The starting design is a nanobody that sits against the helices and adjoining loops of a four helix bundle protein from Phycisphaerae, using all three of its CDR loops.

Target sequence: MAVIRTYRDLIAWQKGMKLSKAIYIATQSMPREEQFGLTSQMRRAAVSIPSNIAEGYALESKKAYLKHLRISRGSLAELQTQWELVTVELELIPFDRAILALLEEEDRILQGLIRAVRASRSKR

Starting nanobody: EVQLVESGGGLVQPGGSLRLSCAASGRNYANLAIGWFRQAPGKGRELVASIIIFIGFTYYPDSVEGRFTISRDNAKRMVYLQMNSLRAEDTAVYYCAARYVYSETDEYDYWGQGTQVTVSS

Co-folded model of the target and the binder:
């Protein structure tokens, strides 16, 4: 019995995992004094994105899934803000167009997924 | 790259039942929403049921609510439309269609060839 089967098949999760890896790599060059500040916050926001996609899937309810997808999107917005803060406003690490592209792609994918789930039947 | 093949159409009497099947192939099957559309002569295509493959959430418009049921068998990559209590106004060509849930629009991009359903005395 082949199973489709898990959140691992979702492009939103796959791209969220890639984004998380990219953020961990990019934040390696943050100043040491940010270790428990922006470095930690950015890594937590990044990891939250695929984590909530997976958690919402596991709950198997429309309401729970939408709640977790929205948490992922909120974490993505937080991460986007922090990325702009550290690369543009504070200049703590260099701007990176590839990371910006990953952020924008994940946002589009999450928007599409949320839209599809919202359009489905509300009988939970 | 997504291919859809419908089957199961035919002639039925009012009040009867019919089950349509859609065999789906292609990449990223779990990320698809698959829908059934119908088109009566001289009318536009109308969505009558849809299902999000990876999680099984469904949608039905009011016109068929309670009479039509969409389901999936992911092991076989099959989607089914069970149509009960059929009426003359259900007569149409029925199409299976697919879209990726991450698409920027809600438009369905992949279409089968259609199968005729005729409800007549």
């Amino acid at each position: 019995m082949a199973v489709i089967r898990t959140y691992r098949d979702l492009i939103a999760w796959q791209k969220g995992m890639k984004l998380s890896k990219a953020i961990y790599i990019a934040t390696q060059s943050m100043p040491r004094e940010e270790q428990f500040g922006l470095t930690s916050q950015m890594r937590r926001a990044a990891v939250s994105i695929p984590s909530n996609i997976a958690e919402g899937y596991a709950l198997e309810s429309k309401k729970a899934y939408l709640k977790h997808l929205r948490i992922s999107r909120g974490s993505l917005a937080e991460l986007q803000t922090q990325w702009e803060l550290v690369t543009v406003e504070l200049e703590l690490i260099p701007f990176d167009r590839a990371i910006l592209a990953l952020l924008e792609e994940e946002d589009r994918i999450l928007q599409g997924l949320i839209r599809a789930v919202r359009a489905s039947r509300s009988k939970r | 790259e997504v291919q859809l093949v419908e089957s199961g159409g035919g002639l039925v009497q009012p009040g009867g039942s019919l089950r349509l099947s859609c065999a789906a192939s292609g990449r990223n099957y779990a990320n698809l929403a698959i829908g059934w559309f119908r088109q009566a002569p001289g009318k536009g295509r109308e969505l009558v049921a849809s299902i999000i493959i990876f999680i099984g959430f469904t949608y039905y418009p009011d016109s068929v609510e309670g009479r039509f049921t969409i389901s999936r068998d992911n092991a076989k990559r099959m989607v089914y439309l069970q149509m009960n209590s059929l009426r003359a106004e259900d007569t149409a060509v029925y199409y299976c269609a697919a879209r990726y849930v991450y698409s920027e629009t809600d438009e369905y991009d992949y279409w089968g060839q259609g199968t005729q359903v005729t409800v007549s005395s």

Residues are numbered sequentially along each chain, not by an antibody scheme. In CDR1, N31 hydrogen bonds to the backbone of target D9 and I11. CDR2 lays I52, F54, I55 and F57 across a largely hydrophobic surface that includes target Y57, Y65, L113 and V117. CDR3 follows the helix carrying target R115, which forms a salt bridge with binder D106.

All structures and effects described here come from computation, with no experimental measurement behind them. Each step mutates the parent sequence, meaning the best design so far, and is compared with it.

## Step 1: F57->W

What does a larger aromatic side chain do in CDR2?

Prediction: F57->W is disfavored by the calculation. The phenylalanine rests against target S61, K62 and V117. Tryptophan keeps these and adds Y65, R121 and S122, but binder V101 loses its contact with target L113. That loss in CDR3 may outweigh the local gain.

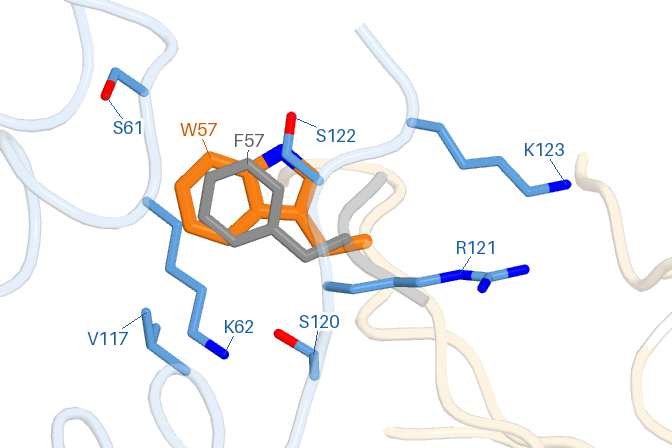
F57->W, with the old side chain in gray, the new one in orange and target residues, including K62, V117 and R121, in blue. Dashes in these pictures mark polar contacts in a single prediction; the description keeps to bonds found in a majority of the models.

## Step 2: F54->P

How does proline fare at binder position 54?

Prediction: F54->P is strongly disfavored. F54 nestles among target L10, Y57, Y65 and L113, whereas the variant cannot be placed reliably on the target. Proline removes the aromatic ring and constrains the backbone, and either could be responsible.

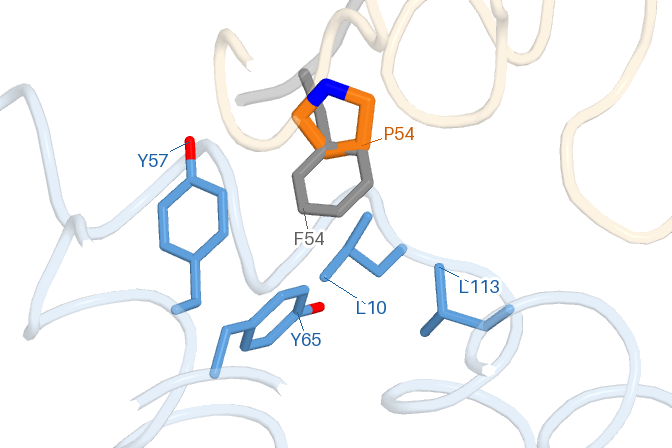
F54->P with target L10, Y57, Y65 and L113.

## Step 3: I52->G and F54->M

What happens with glycine and methionine in CDR2?

Prediction: I52->G with F54->M is expected to give a much weaker binder. In the parent sequence, I52 touches target V117 and F54 fills the neighboring hydrophobic patch. No dependable binding arrangement emerges for the variant. Lost bulk and added flexibility are plausible causes, though the mutations cannot be judged separately.

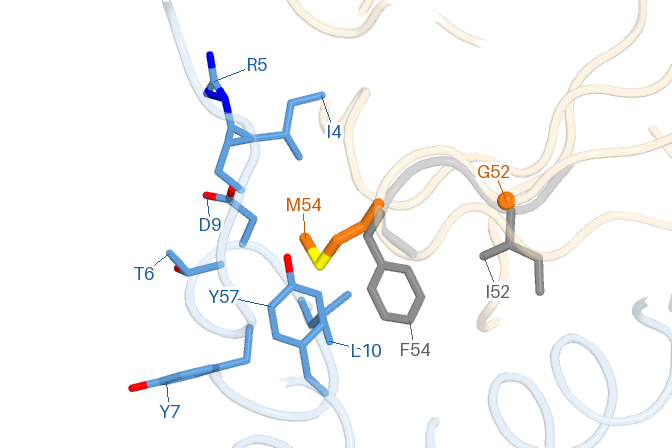
I52->G and F54->M laid onto the earlier design's pose, with target residues including T6, L10 and Y57.

## Step 4: A33->L

Does a bigger side chain at CDR1 position 33 matter?

Prediction: A33->L is favored by the calculation and joins the parent sequence. Neither alanine nor leucine makes lasting contact with the target, so the contacts do not explain the gain. Leucine might support the binding loops from within the nanobody.

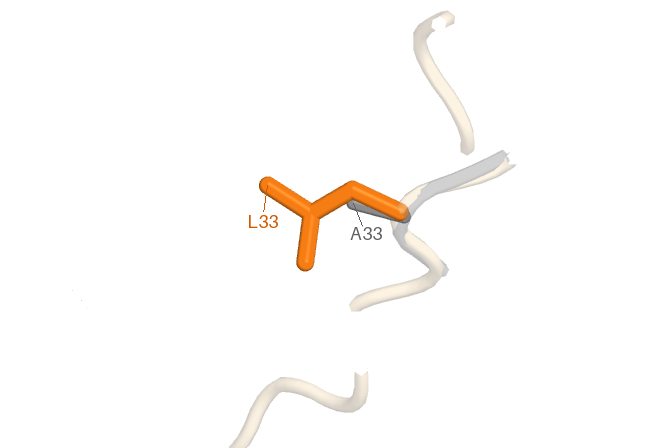
A33->L, with no target residue close enough to be drawn.

## Step 5: T105->D

What does an added negative charge do in CDR3?

Prediction: T105->D makes essentially no difference and is not kept. Threonine and aspartate both only graze target R115. An opposite charge nearby apparently offers little unless the side chains actually pair up.

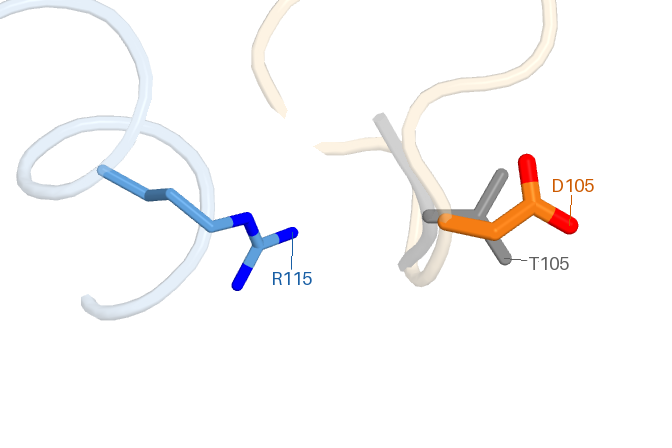
T105->D with target R115.

## Step 6: S103->Y and E104->W

How does CDR3 respond to more aromatic side chains?

Prediction: S103->Y with E104->W is expected to weaken binding. Both original residues hydrogen bond through their backbones to target R115. W104 retains its bond and leans against the arginine, but Y103 loses its bond and merely brushes target G112 and R115. That loss, or removing a negative charge near target arginines, could account for the result.

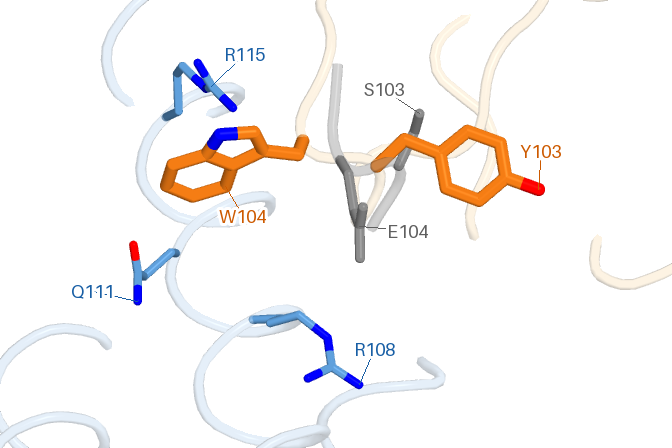
S103->Y and E104->W with target R108, Q111 and R115.

## Step 7: I52->L and F57->W

What if tryptophan at binder position 57 comes with leucine at 52?

Prediction: I52->L with F57->W is expected to make a stronger binder, and both mutations are carried forward. L52 meets target A116 and V117, as isoleucine does. W57 gives up target E60, keeps S61, K62 and V117, and extends to Y65, R121 and S122.

Tryptophan alone is disfavored in step 1, so context seems to matter. Leucine branches farther from the backbone than isoleucine and may accommodate the larger ring better. However, L33 is now present too, and I52->L has not been isolated, so the credit cannot be divided.

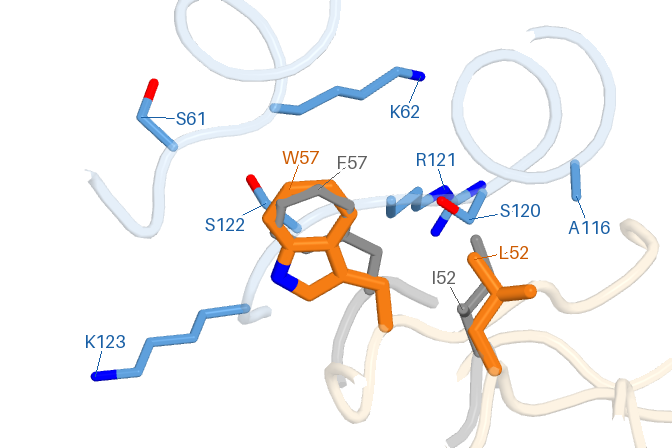
I52->L and F57->W with target residues including K62, A116, R121 and S122.

## Step 8: W57->H

How does a smaller, more polar ring compare?

Prediction: W57->H is strongly disfavored by the calculation. Histidine gains a hydrogen bond to target S120 but lets go of S61, Y65 and V117. The parent's hydrogen bond from the F54 backbone to target Y57 also disappears, as does its salt bridge from E104 to target R108. The new polar bond seems a poor trade for broad nonpolar coverage.

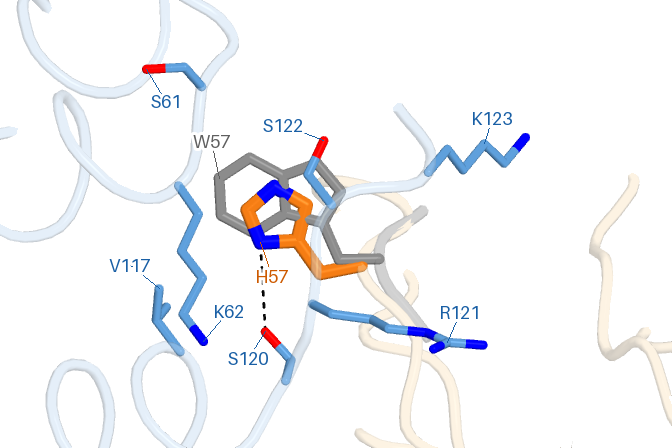
W57->H with target residues including S61, K62, V117 and S120.

## Step 9: F54->S and W57->L

What follows from exchanging these CDR2 rings for serine and leucine?

Prediction: F54->S with W57->L is expected to bind far more weakly. S54 touches only target Y57, and L57 reaches only target K62 and S120. The nanobody shifts on the target, and its L52 parts from target A116. Together, the rings probably help fix how the binder sits.

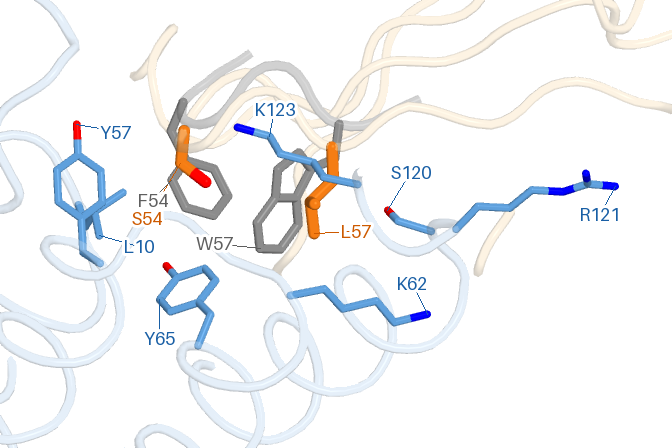
F54->S and W57->L with target residues including L10, Y57, K62 and Y65.

## Step 10: W57->S and V101->T

What do small hydroxyl side chains do in CDR2 and CDR3?

Prediction: The calculation heavily disfavors W57->S with V101->T. T101 preserves valine's contacts with target L113 and A116, while S57 is left with a hydrogen bond to target S120 and contact with S122.

The binder settles differently, with its A30, F54 and Y59 picking up target I4, Y7 and S120, respectively. Meanwhile L52 loses target A116, and F54 loses target L113 and the hydrogen bond to Y57. The contacts point toward the missing tryptophan, though threonine may contribute.

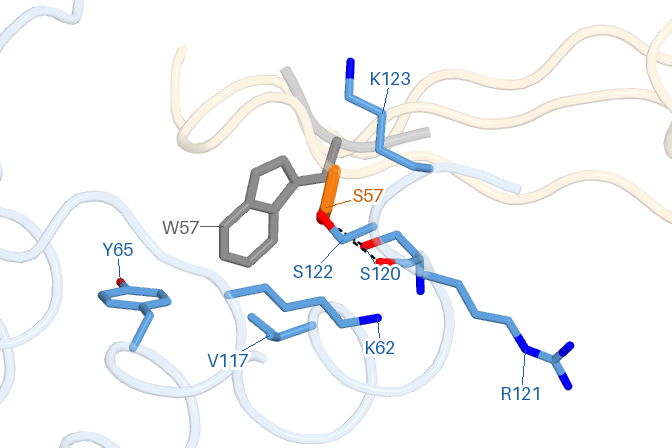
W57->S with target residues including K62, Y65, S120 and S122.

## Step 11: W57->M

How does a flexible hydrophobic chain fare at binder position 57?

Prediction: W57->M is expected to be a much weaker binder. Methionine holds on to target K62 and V117 but misses S61, Y65, R121 and S122. This single mutation suggests that hydrophobicity is not enough, and that the site suits tryptophan's wide, flat shape.

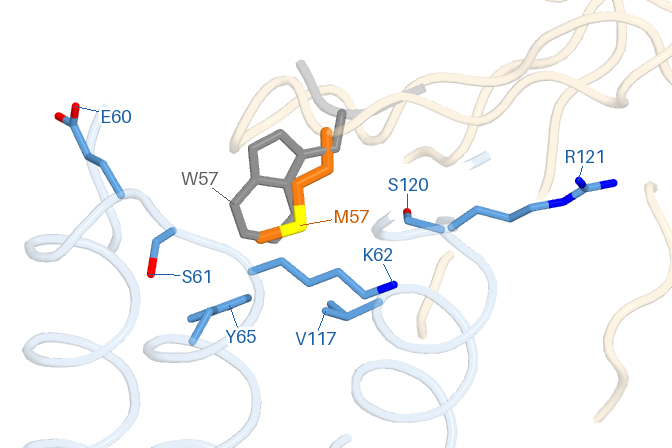
W57->M with target residues including S61, K62, Y65 and V117.

## Step 12: A30->S

What does adding a hydroxyl group do in CDR1?

Prediction: A30->S leaves predicted binding about the same, so alanine stays. Serine keeps the contact with target D9 and adds a hydrogen bond to it, while binder L52 gains contact with target S120. The new bond may simply replace those both partners could make with water.

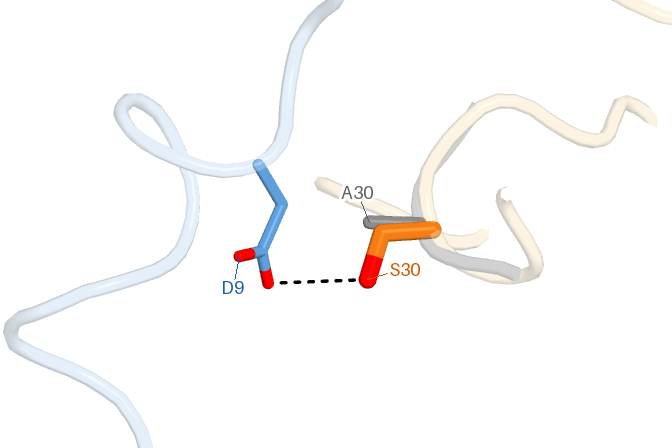
A30->S with target D9.

## Step 13: I55->L and D106->E

What comes of two conservative mutations together?

Prediction: I55->L with D106->E is disfavored. L55 still lies against target Y57 and Y65, and E106 still forms the salt bridge with target R115. The losses appear elsewhere: binder F54 no longer hydrogen bonds to target Y57, and binder W57 leaves target Y65. Small changes in shape may unsettle CDR2, although either mutation could be the source.

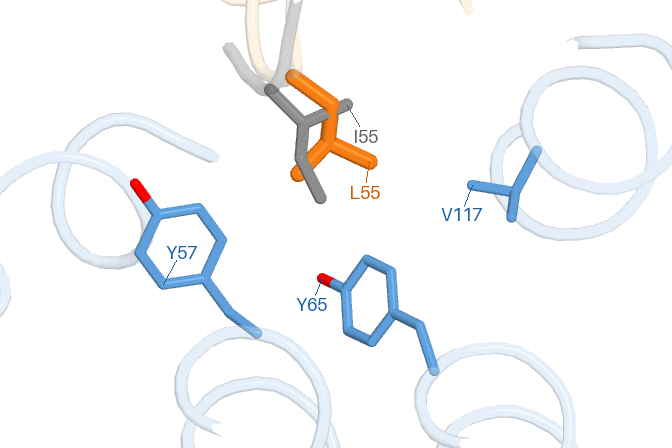
I55->L with target Y57, Y65 and V117.

## Step 14: F54->L and W57->F

What if binder positions 54 and 57 shrink but stay hydrophobic?

Prediction: F54->L with W57->F is disfavored by a wide margin. L54 touches target R5, T6, L10 and Y57, but lacks phenylalanine's contacts with Y65 and L113 and its backbone hydrogen bonds to T6 and Y57. Binder F57 gains target S120 while losing Y65, R121 and S122. Neither replacement reaches target Y65, which suggests the patch is underfilled.

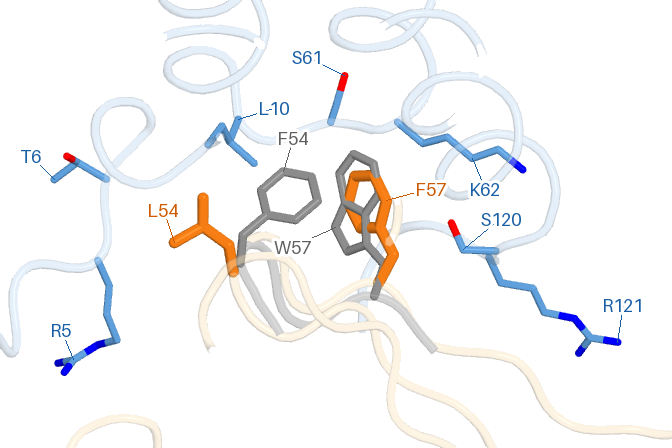
F54->L and W57->F with target residues including R5, T6, L10, K62 and S120.

## Step 15: I55->P

What is the effect of proline at binder position 55?

Prediction: I55->P is expected to weaken binding greatly. Isoleucine sits against target Y57 and Y65, while the proline variant finds no convincing placement. Proline lacks a backbone NH and restricts the chain's angles, so it may distort the turn that presents binder F54 and W57.

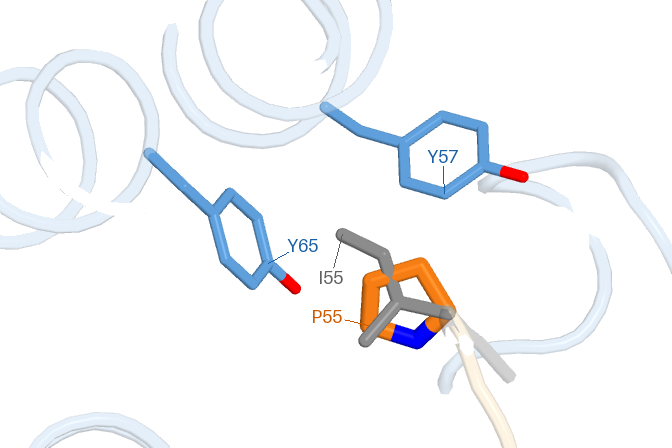
I55->P with target Y57 and Y65.

## Step 16: Y59->T

How does threonine compare with tyrosine at the edge of CDR2?

Prediction: Y59->T is roughly neutral in the calculation and is not adopted. Tyrosine only skims target A119, whereas threonine hydrogen bonds to its backbone. As in step 12, the cost of displacing water may cancel the benefit of a peripheral bond.

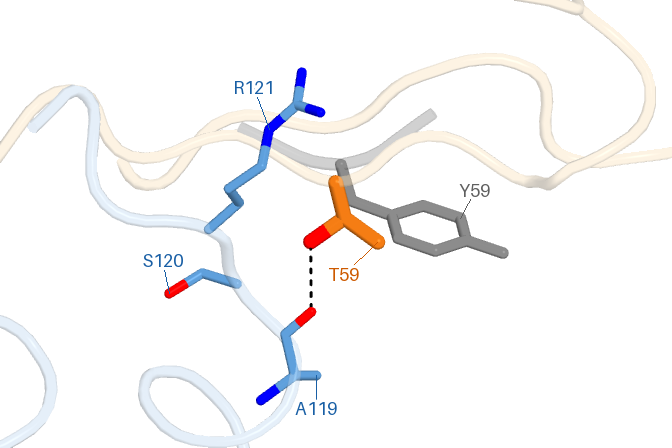
Y59->T with target A119, S120 and R121.

## Step 17: N28->K and T58->I

What happens with lysine in CDR1 and isoleucine in CDR2?

Prediction: N28->K with T58->I is expected to be a weaker binder. K28 touches target I11, just as asparagine does. I58 retains the backbone-to-backbone hydrogen bond with target R121 and adds contact with R124. These contacts do not explain the decline, and neither mutation is kept.

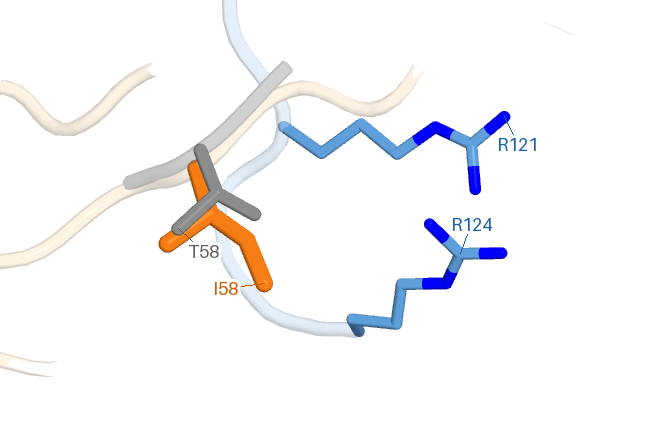
T58->I with target R121 and R124.

## The resulting design

The best design is the one from step 7, carrying A33->L, I52->L and F57->W. The calculation strongly favors it over the start, with moderate confidence in the predicted interface.

Final nanobody: EVQLVESGGGLVQPGGSLRLSCAASGRNYANLLIGWFRQAPGKGRELVASILIFIGWTYYPDSVEGRFTISRDNAKRMVYLQMNSLRAEDTAVYYCAARYVYSETDEYDYWGQGTQVTVSS

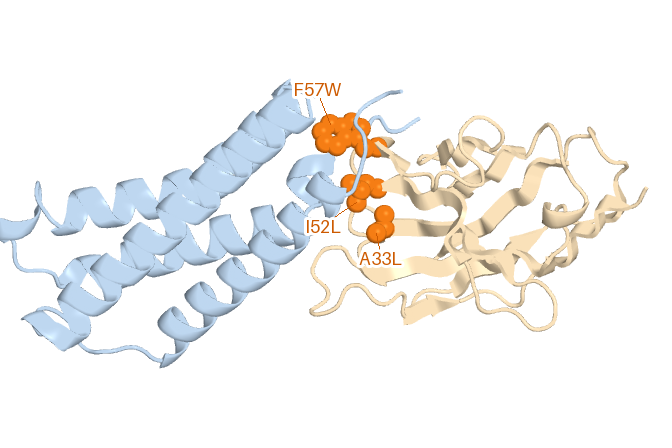
The whole final complex, with the target in pale blue, the binder in pale orange and the side chains that differ from the start as orange spheres.

## What this target wants from a binder

The predictions favor a bulky, hydrophobic CDR2. Binder F54 covers target L10, Y57, Y65 and L113, with I55 against the same tyrosines. Binder W57 spans from target S61, K62 and Y65 to V117, R121 and S122. That tryptophan is favored alongside L52, which meets target A116 and V117, and L33, which helps without steady target contact. It is disfavored when added alone to the starting design.

Around this core, the favored design sets nonpolar V101 against target L113 and A116, and aromatic Y102 against target I11 and I109. Binder N31 and T58 hydrogen bond to the target backbone, and acidic E65, E104 and D106 pair with target R121, R108 and R115, respectively. None of these binder positions is mutated alone, so their individual needs are less certain.

The predictions argue against proline at binder position 54 or 55, against shrinking W57 once the leucines are in place, and against the aromatic pair at 103 and 104. Every variant replacing F54 is strongly disfavored, and extra hydrogen bonds at the rim bring no clear computed gain.